A tyrosine near the beginning of the target's first helix is the most distinctive residue of this site: an aromatic ring with a polar hydroxyl, set among leucines and acidic side chains. The target is a MalT-like TPR region domain-containing protein from Bacteria, and the sequence shown may be only one domain of it.

Target sequence: MARNNAERFYTPELYRLKGELLLQSNMVSTEEAEVCFRQALEIARKQQAKSLELRAALSVARLWQLQGKQEAARQILVATYRWFTEGFATLDLQDARALLEVLQ

The binder is a minibinder of 80 residues, with two helices that face the target.

Starting design: DKKKEKKIEKKVRKSVKELKKQFKKLLNEIIKKYEKAVKGTPGGKKKVKKFRKKNDKNVKKTLKEKRKDLREIIKKDFLA

Predicted structure:
Amino acid sequence: MARNNAERFYTPELYRLKGELLLQSNMVSTEEAEVCFRQALEIARKQQAKSLELRAALSVARLWQLQGKQEAARQILVATYRWFTEGFATLDLQDARALLEVLQ
Amino acid sequence: DKKKEKKIEKKVRKSVKELKKQFKKLLNEIIKKYEKAVKGTPGGKKKVKKFRKKNDKNVKKTLKEKRKDLREIIKKDFLA
């Protein structure tokens, strides 16, 4: 029942990695990978794990951008990005900022 | 104090080891599916090798980046 908190904390990243592996494999539709990314996003939100939430949102936004869903990609990334007041030197925040500039 | 810090670091090391095990298990499960999908295709073995190498690097990077966060979580549990 009680798993260590470190294991639960990284559950979003496990789901995100699963989605990325599915996309790289070309075995399944991108829909299954998207489900994994959204699961990662949802769990990170419940845990208030902002950095993991941003990383999951990036995965979703990049996928939606490739599918031509530019406004949806922008909205989901903005919703997470706007919460940050520090850490803008991190790669994830730099990636988010760059993607938002493209999605305008 | 130093005694509490040593206990925290021991838990951090154990937790990193367990999390690495879980990431490896997930990666192996997906690689098995990928191997099946590319079996008999030209260059399939190379594709599997490249896929594993890239994702082993991603797992290592993720654990390195998140060790600090792991430490903070364990500190919180230790104080509770």

The tyrosine is Tyr10. Around it on the target lie Ala6, Glu7, Phe9 and Glu13, and a greasy stripe continues through Leu14, Leu17, Leu21 and Leu22 to Met27 in a loop. Polar or charged neighbors include Lys18, Gln24, Ser25 and Arg55. All structures and effects described here come from a structure prediction model, not from measurement, and may not reflect real binding. For the starting design the model finds no placement on the target that it trusts, so its contacts cannot be read.

The first mutant combines Phe23→His in binder helix 1 with Thr62→Asp, Asp69→Thr and Leu70→Ile in helix 2. What the old residues touch is unknown. The mutant scores far above the starting design, and all four mutations are carried forward. His23 now rests on target Leu17, and Thr69 on Ser51 and Leu52. Ile70 has no lasting contact, while Asp62 sits near Glu13, a pairing of like charges that should not help by itself. These contacts do not explain the size of the gain, nor which mutation matters.

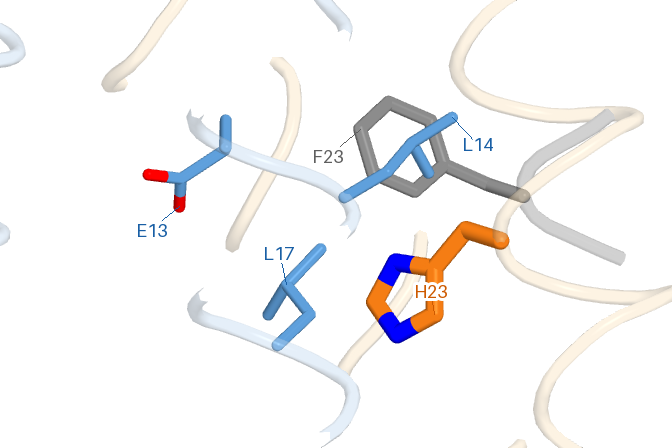
Close-up of Phe23→His, with the old side chain in gray, the new one in orange and target residues Glu13, Leu14 and Leu17 in blue. These views use one predicted model apiece and draw its polar contacts as dashes; only those that persist from model to model count as bonds in the text.

The next mutant changes four helix 1 positions: Glu18→Ser, His23→Val, Leu26→Phe and Lys33→Trp. In the best design so far, Glu18 touches Tyr10 but lies near the like-charged Glu7, His23 covers Leu17, Leu26 nestles among Leu17, Lys18 and Leu21, and Lys33 lies along Met27. Computed binding stays about level, and the mutations are not kept. The pose shifts. Ser18 hydrogen-bonds to Glu7, Val23 meets Tyr10 and Leu14, Phe26 meets Leu14 and Lys18, and Trp33 spreads over Leu22, Ser25, Met27 and Val28. Elsewhere, Ile30 lets go of Leu22 and Phe51 of Ser25, so gains and losses probably offset each other.

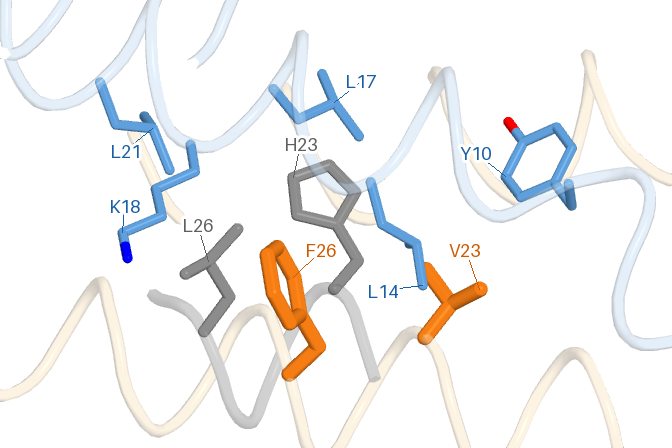
Close-up of Leu26→Phe and His23→Val, with target residues Tyr10, Leu14, Leu17, Lys18 and Leu21.

Another mutant joins Glu18→Gly in helix 1 to Lys66→Met, Lys76→Ala and Asp77→Glu in helix 2. Lys66 forms a salt bridge with Glu13, though it also lies near the positive Arg55. Lys76 hydrogen-bonds to the backbone of Gln48, and Asp77 pairs with Arg8 while touching Phe9. The mutant scores far below the best design so far, and the model no longer offers a trustworthy pose. Methionine cannot replace the charge that Lys66 offers Glu13, which may contribute, but the four mutations cannot be separated.

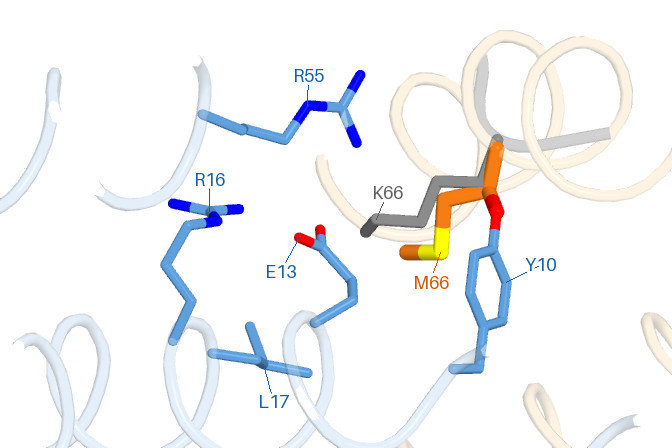
Close-up of Lys66→Met, with target residues Tyr10, Glu13, Arg16, Leu17 and Arg55.

Two helix 1 mutations come next, Leu19→Val and Ala37→Leu. Leu19 lies against Tyr10 and Leu14, and Ala37 just grazes Met27. Predicted binding is far weaker, and no dependable contacts remain to compare. Valine is smaller than leucine and may fill the space by Tyr10 less well, while the larger Leu37 may crowd its surroundings. Either could be responsible.

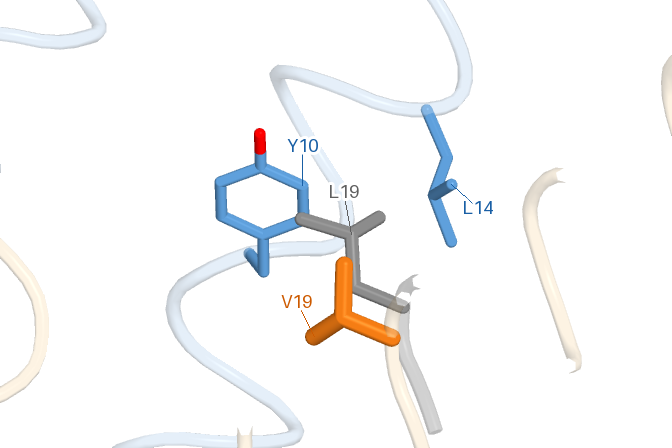
Close-up of Leu19→Val, with target residues Tyr10 and Leu14.

The following mutant carries Lys33→Ile and Tyr34→His in helix 1, and Phe51→Lys and Asp77→Leu in helix 2. Lys33 covers Met27, Tyr34 leans on Ser25, Phe51 rests on Leu21, Gln24 and Ser25, and Asp77 keeps its salt bridge with Arg8. The set is predicted to be very harmful, leaving the complex without a confident arrangement. Phe51→Lys puts a charge where an aromatic ring met Leu21, and Asp77→Leu removes the partner of Arg8; both losses are plausible causes.

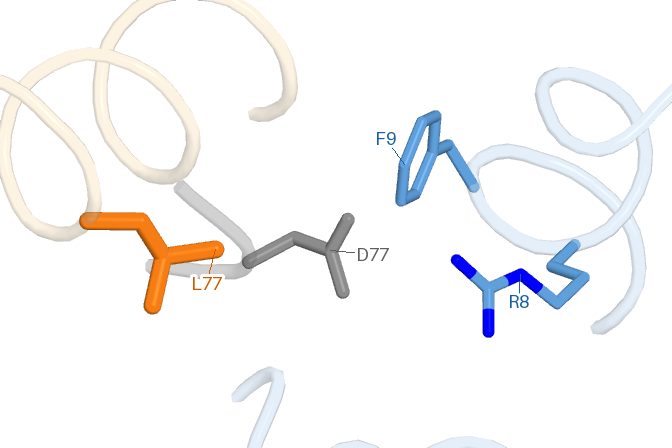
Close-up of Asp77→Leu, laid onto the earlier design's pose, with target residues Arg8 and Phe9.

Ile30→Leu in helix 1 is paired with Glu65→Gln in helix 2. Ile30 sits on Leu21 and Leu22, and Glu65 lightly brushes Arg55 and Leu91. The modelled interface deteriorates badly, and its new contacts cannot be read. Isoleucine and leucine are equally greasy and differ only in shape, while glutamine gives up a negative charge near Arg55. Neither change clearly accounts for so large a drop.

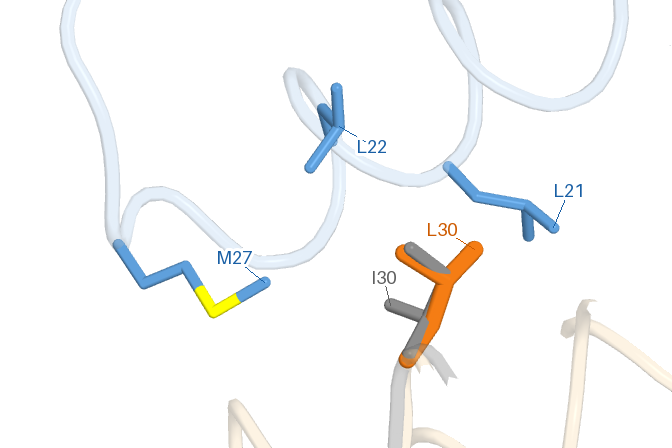
Close-up of Ile30→Leu, laid onto the earlier design's pose, with target residues Leu21, Leu22 and Met27.

A pair in helix 2 follows, Phe51→Asp and Lys66→Gln. As before, Phe51 covers Leu21, Gln24 and Ser25, and Lys66 bridges to Glu13. Computed binding goes down sharply, again without a pose to trust. Aspartate is a poor match for Leu21, and glutamine cannot make the salt bridge, so both mutations may contribute.

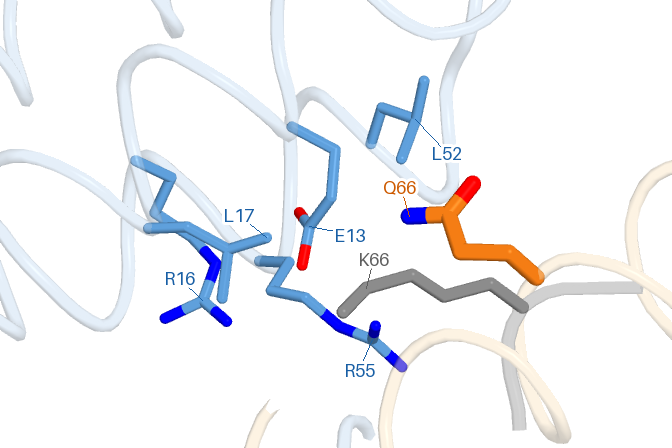
Close-up of Lys66→Gln, laid onto the earlier design's pose, with target residues Glu13, Arg16, Leu17, Leu52 and Arg55.

The next mutant has Lys14→Gly and Gln22→Ala in helix 1, with Lys66→Ile and Ile73→Arg in helix 2. Lys14 has no steady contact, Gln22 touches Tyr10 and Leu14, Lys66 pairs with Glu13, and Ile73 is held among Phe9, Ala49 and Leu52. This mutant falls far below the best design so far, and its docking is no longer defined. A charged arginine in Ile73's greasy surroundings is one likely problem, though not one this mutant isolates.

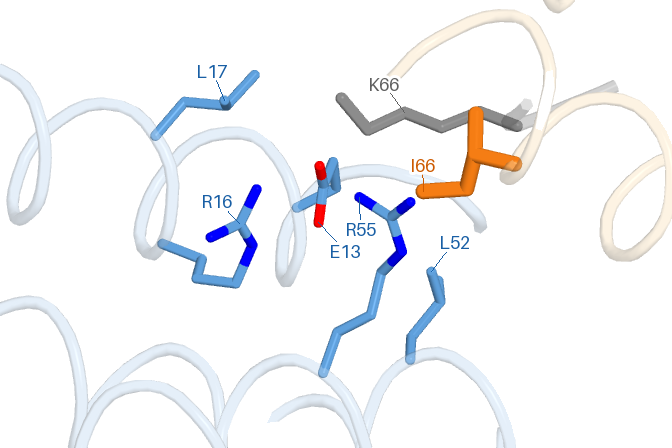
Close-up of Lys66→Ile, with target residues Glu13, Arg16, Leu17, Leu52 and Arg55.

Leu19→Tyr and His23→Met in helix 1 are then combined with Lys54→Gln and Lys76→Thr in helix 2. Leu19 touches Tyr10 and Leu14, His23 touches Leu17, Lys54 skims Gln24, and Lys76 reaches the backbone of Gln48. Predicted binding is much weaker, with no reliable contacts left. Tyrosine is bulkier than leucine and may not fit beside Tyr10, but three other mutations came with it.

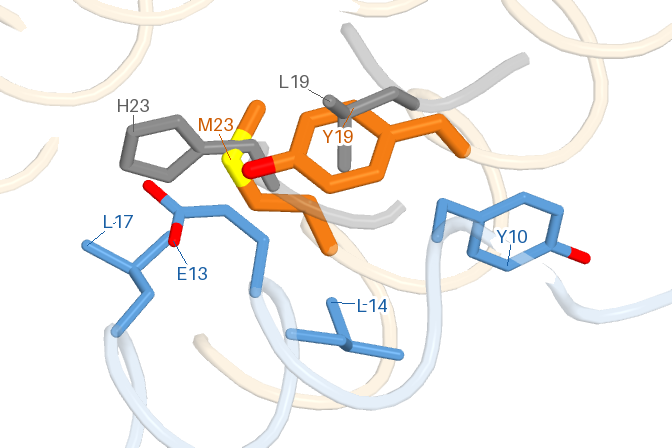
Close-up of Leu19→Tyr and His23→Met, with target residues Tyr10, Glu13, Leu14 and Leu17.

Another foursome is Leu26→Val in helix 1 with Phe51→Tyr, Lys66→Asn and Asp77→Glu in helix 2. Leu26 fills in against Leu17, Lys18 and Leu21; the other three make the contacts already described with Leu21, Glu13 and Arg8. The combination is predicted to be strongly harmful, and the model loses its hold on the pose. Asparagine removes the positive charge facing Glu13, a possible cause. The other swaps are milder, since Tyr51 stays aromatic and Glu77 stays negative.

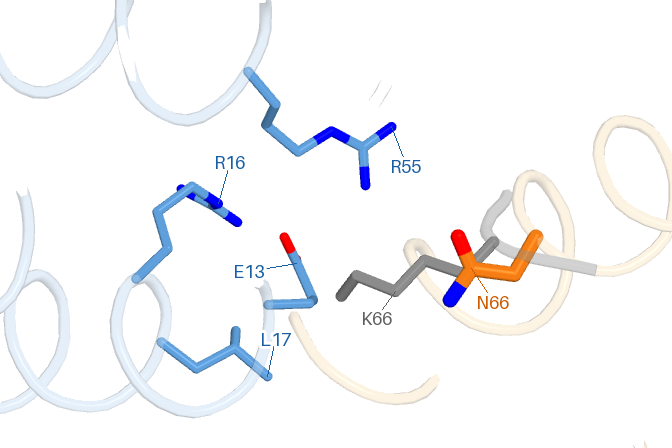
Close-up of Lys66→Asn, laid onto the earlier design's pose, with target residues Glu13, Arg16, Leu17 and Arg55.

Ser15→Asp and Glu18→Gly in helix 1 now join Glu65→Arg and Lys76→Ala in helix 2. Ser15 lightly touches Ala6, Phe9 and Tyr10, Glu18 meets Tyr10 near Glu7, Glu65 grazes Arg55 and Leu91, and Lys76 holds the backbone of Gln48. The mutant scores below the best design so far, but the pose survives. Asp15 lies on Ala6 and Tyr10. Arg65 gains salt bridges with Asp92 and Asp95, yet faces the like charge of Arg55. Gly18 and Ala76 touch nothing steadily, and Glu72 loses its hydrogen bond to Ser51. The lost polar contacts may outweigh the new salt bridges.

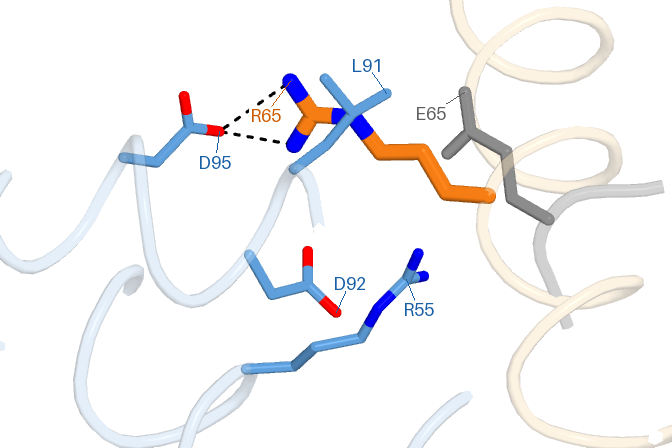
Close-up of Glu65→Arg, with target residues Arg55, Leu91, Asp92 and Asp95.

The next set is Leu26→Ser and Ala37→Leu in helix 1, with Lys66→Arg and Asp77→Leu in helix 2. Leu26 sits on the leucine stripe, Ala37 is at the edge of Met27, and Lys66 and Asp77 pair with Glu13 and Arg8. The modelled interface deteriorates by a wide margin, and no firm pose is left. Ser26 gives up greasy surface against Leu17 and Leu21, a likely cost. Arg66 keeps the positive charge, so charge loss there cannot be the explanation.

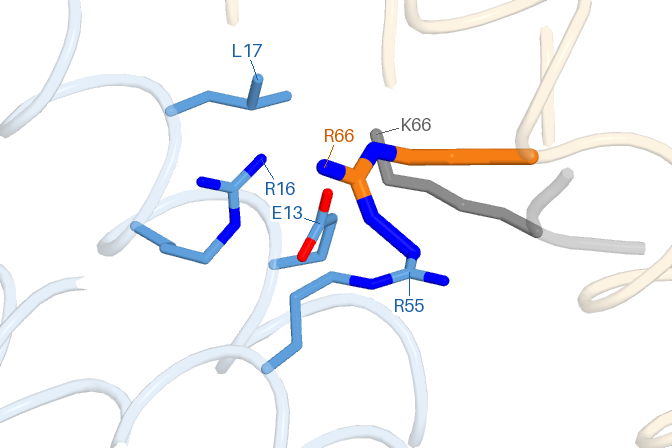
Close-up of Lys66→Arg, with target residues Glu13, Arg16, Leu17 and Arg55.

Ser15→Met and Glu18→Gly in helix 1 are tried with Thr69→His and Glu72→Asn in helix 2. Ser15 only brushes Ala6, Phe9 and Tyr10, Glu18 lies near Glu7, Thr69 covers Ser51 and Leu52, and Glu72 hydrogen-bonds to Ser51. Computed binding goes up, and these four mutations join the best design so far. Met15 rests on Ala6, His69 lightly meets Tyr10, and Gly18 and Asn72 have no steady contact. Gln22 now reaches Glu7, while Tyr34 and Ala37 touch Met27. Removing Glu18's charge from beside Glu7 may help, but Gly18 also occurs in two weaker mutants, so it is not sufficient.

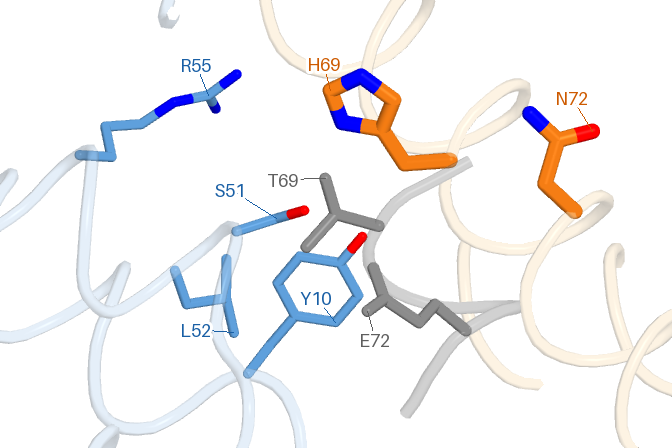
Close-up of Thr69→His and Glu72→Asn, with target residues Tyr10, Ser51, Leu52 and Arg55.

From this new background, one mutant carries Tyr34→Ile in helix 1 and Lys54→Leu in helix 2. Tyr34 spans Ser25 and Met27, and Lys54 barely meets Gln24. The mutant scores below its parent. Ile34 keeps Ser25 but loses Met27, Leu54 still only skims Gln24, and nearby Leu27 loses Leu21. The smaller, non-aromatic side chain at position 34 probably covers less of the target.

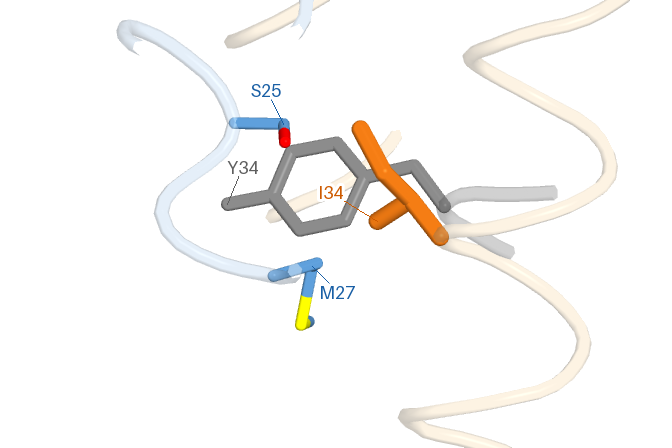
Close-up of Tyr34→Ile, with target residues Ser25 and Met27.

Three helix 1 mutations, Gln22→Asn, Ile30→Phe and Lys33→Tyr, are next combined with Lys54→Tyr in helix 2. Gln22 touches Glu7 and Leu14, Ile30 sits on Leu21 and Leu22, Lys33 lies on Met27, and Lys54 is near Gln24. Predicted binding is far weaker, and the placement becomes unreadable. The added aromatic bulk may be hard to fit, though the shorter Asn22 could also matter.

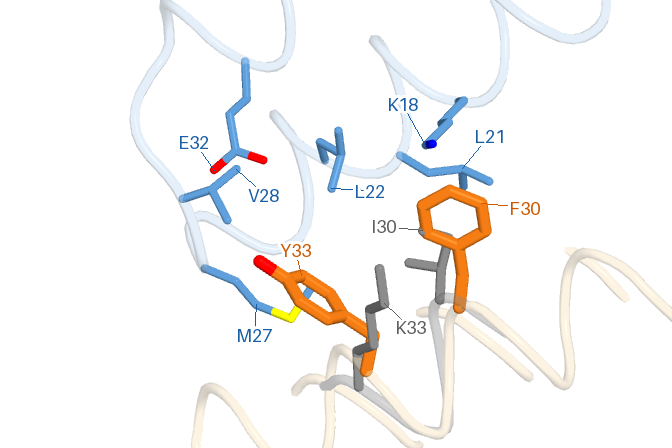
Close-up of Ile30→Phe and Lys33→Tyr, laid onto the earlier design's pose, with target residues Lys18, Leu21, Leu22, Met27, Val28 and Glu32.

Leu19→Asp in helix 1 then meets Asn58→Leu, Glu65→Gln and Lys66→Glu in helix 2. Leu19 touches Tyr10, Asn58 has no steady partner, Glu65 grazes Arg55 and Leu91, and Lys66 contacts Tyr10 and bridges to Glu13. The group is predicted to be severely harmful, with no usable pose. Glu66 would set a negative charge near Glu13 in place of a positive one, a probable source of repulsion, while Asp19 replaces a greasy contact with a charge.

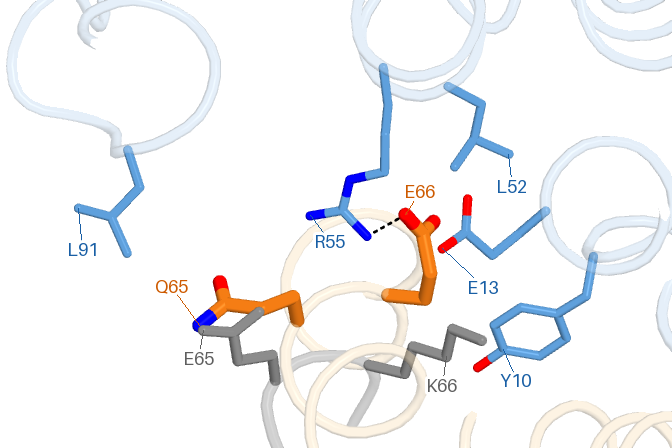
Close-up of Lys66→Glu and Glu65→Gln, with target residues Tyr10, Glu13, Leu52, Arg55 and Leu91.

Leu19→Met and Tyr34→His, both in helix 1, make the next mutant. Leu19 leans on Tyr10, and Tyr34 covers Ser25 and Met27. The computed score drops far below the best design so far, and the predicted docking dissolves. Methionine remains greasy, so polarity does not explain a loss at position 19. The smaller, more polar histidine may cover Met27 less well, but the pair is not separated.

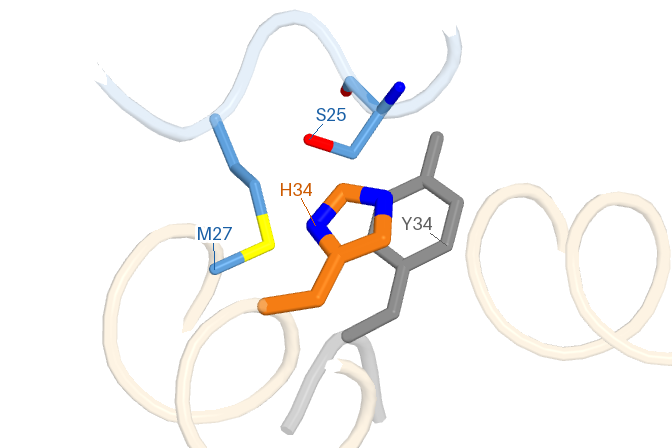
Close-up of Tyr34→His, with target residues Ser25 and Met27.

Another pair is Lys33→Gln in helix 1 and Ile70→Leu in helix 2. Lys33 lies along Met27, and Ile70 touches Tyr10. The modelled interface improves greatly, and both mutations are carried forward. Gln33 still covers Met27, and Leu70 touches Ala6 as well as Tyr10. Leu19 also gains Glu7, and Leu26 gains Leu14, while Lys66 stays near Glu13 but loses its salt bridge. The extra greasy contact at Leu70 may help, though neither mutation can claim the gain alone.

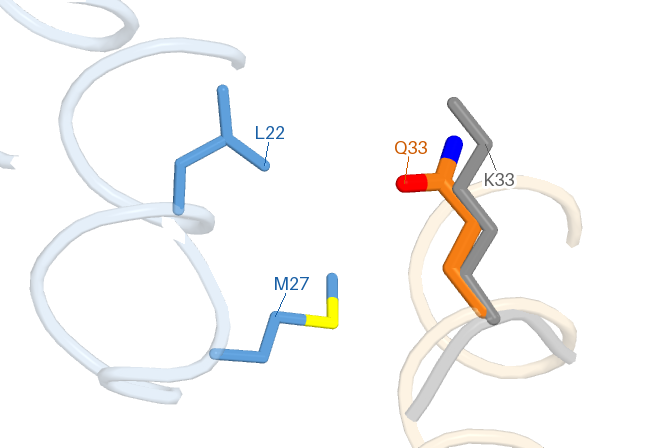
Close-up of Lys33→Gln, with target residues Leu22 and Met27.

Against this design, a mutant brings Met15→Ala and Leu19→Trp in helix 1, with Phe51→Arg and Lys66→Arg in helix 2. Met15 rests on Ala6, Leu19 on Glu7 and Tyr10, Phe51 on Leu21, Gln24 and Ser25, and Lys66 on Tyr10 and Glu13. Predicted binding is far weaker, the pose is lost, and the mutations are dropped. Arg51 places a charge against Leu21, and Trp19 is much larger than leucine; either may be to blame.

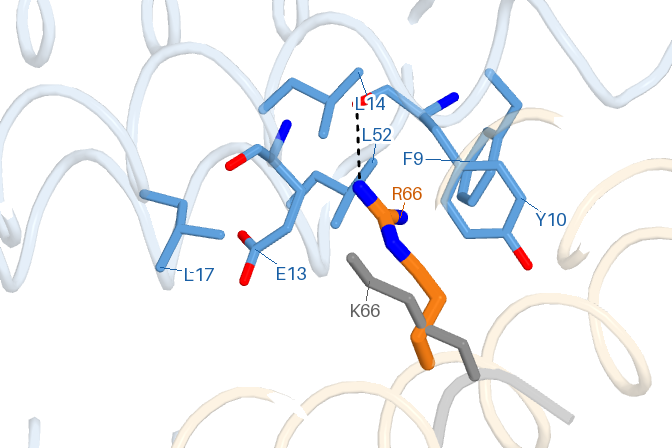
Close-up of Lys66→Arg, with target residues Phe9, Tyr10, Glu13, Leu14, Leu17 and Leu52.

The overall best is therefore the design carrying Lys33→Gln and Ile70→Leu on top of the earlier accepted mutations. It scores far above the starting design, and the model is confident of its pose.

Final design: DKKKEKKIEKKVRKMVKGLKKQHKKLLNEIIKQYEKAVKGTPGGKKKVKKFRKKNDKNVKKDLKEKRKHLRNIIKKDFLA

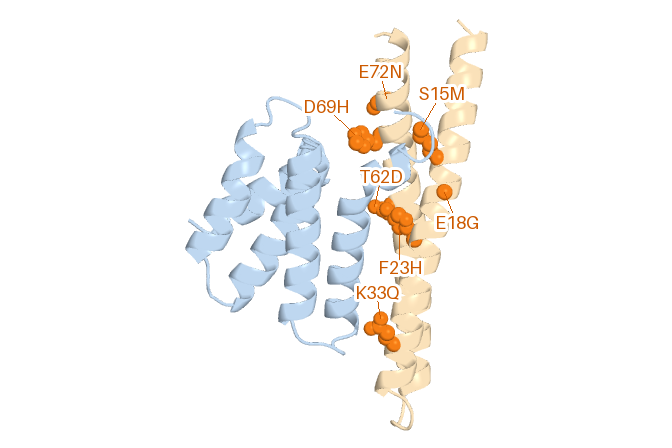
The whole final complex, with the target in pale blue, the binder in pale orange and the side chains that differ from the start as orange spheres.

What this target wants, as far as the predictions favor anything, is a greasy seam with selected polar partners at its edges. In binder helix 1, Leu19, Leu26, Leu27 and Ile30 follow the target from Tyr10 to Leu22. At position 19, valine, tyrosine, aspartate, methionine and tryptophan all appear only in much weaker mutants, so leucine is the safest choice, although other mutations were always present. Valine and serine at position 26 fare similarly, while phenylalanine appears in a mutant that merely holds level. At position 30, both leucine and phenylalanine accompany large losses.

Near Met27, the predictions favor keeping Tyr34 and the small Ala37. Position 33 accepts glutamine in the best design and tryptophan in a level one, but isoleucine and tyrosine come with large losses. In helix 2, Phe51 suits Leu21, Gln24 and Ser25: lysine, aspartate and arginine there all accompany collapse, as does the milder tyrosine.

Lys66 is best left alone beside Tyr10 and Glu13. Neutral, negative and even arginine replacements all go with large losses, so positive charge alone is not enough; nor is the salt bridge essential, since the best design lacks it. Glu65, which pairs with Arg55 in the final model, and Asp77 also look worth keeping. Position 70 should be greasy, but leucine and isoleucine each appear in improving sets, so the choice between them depends on the background. The same holds for glycine at position 18.

The things to avoid are charges against the leucine stripe, bulk forced in beside Tyr10, and many simultaneous changes to the seam. Because every mutant here combines mutations, these are leanings to test one at a time, not settled rules.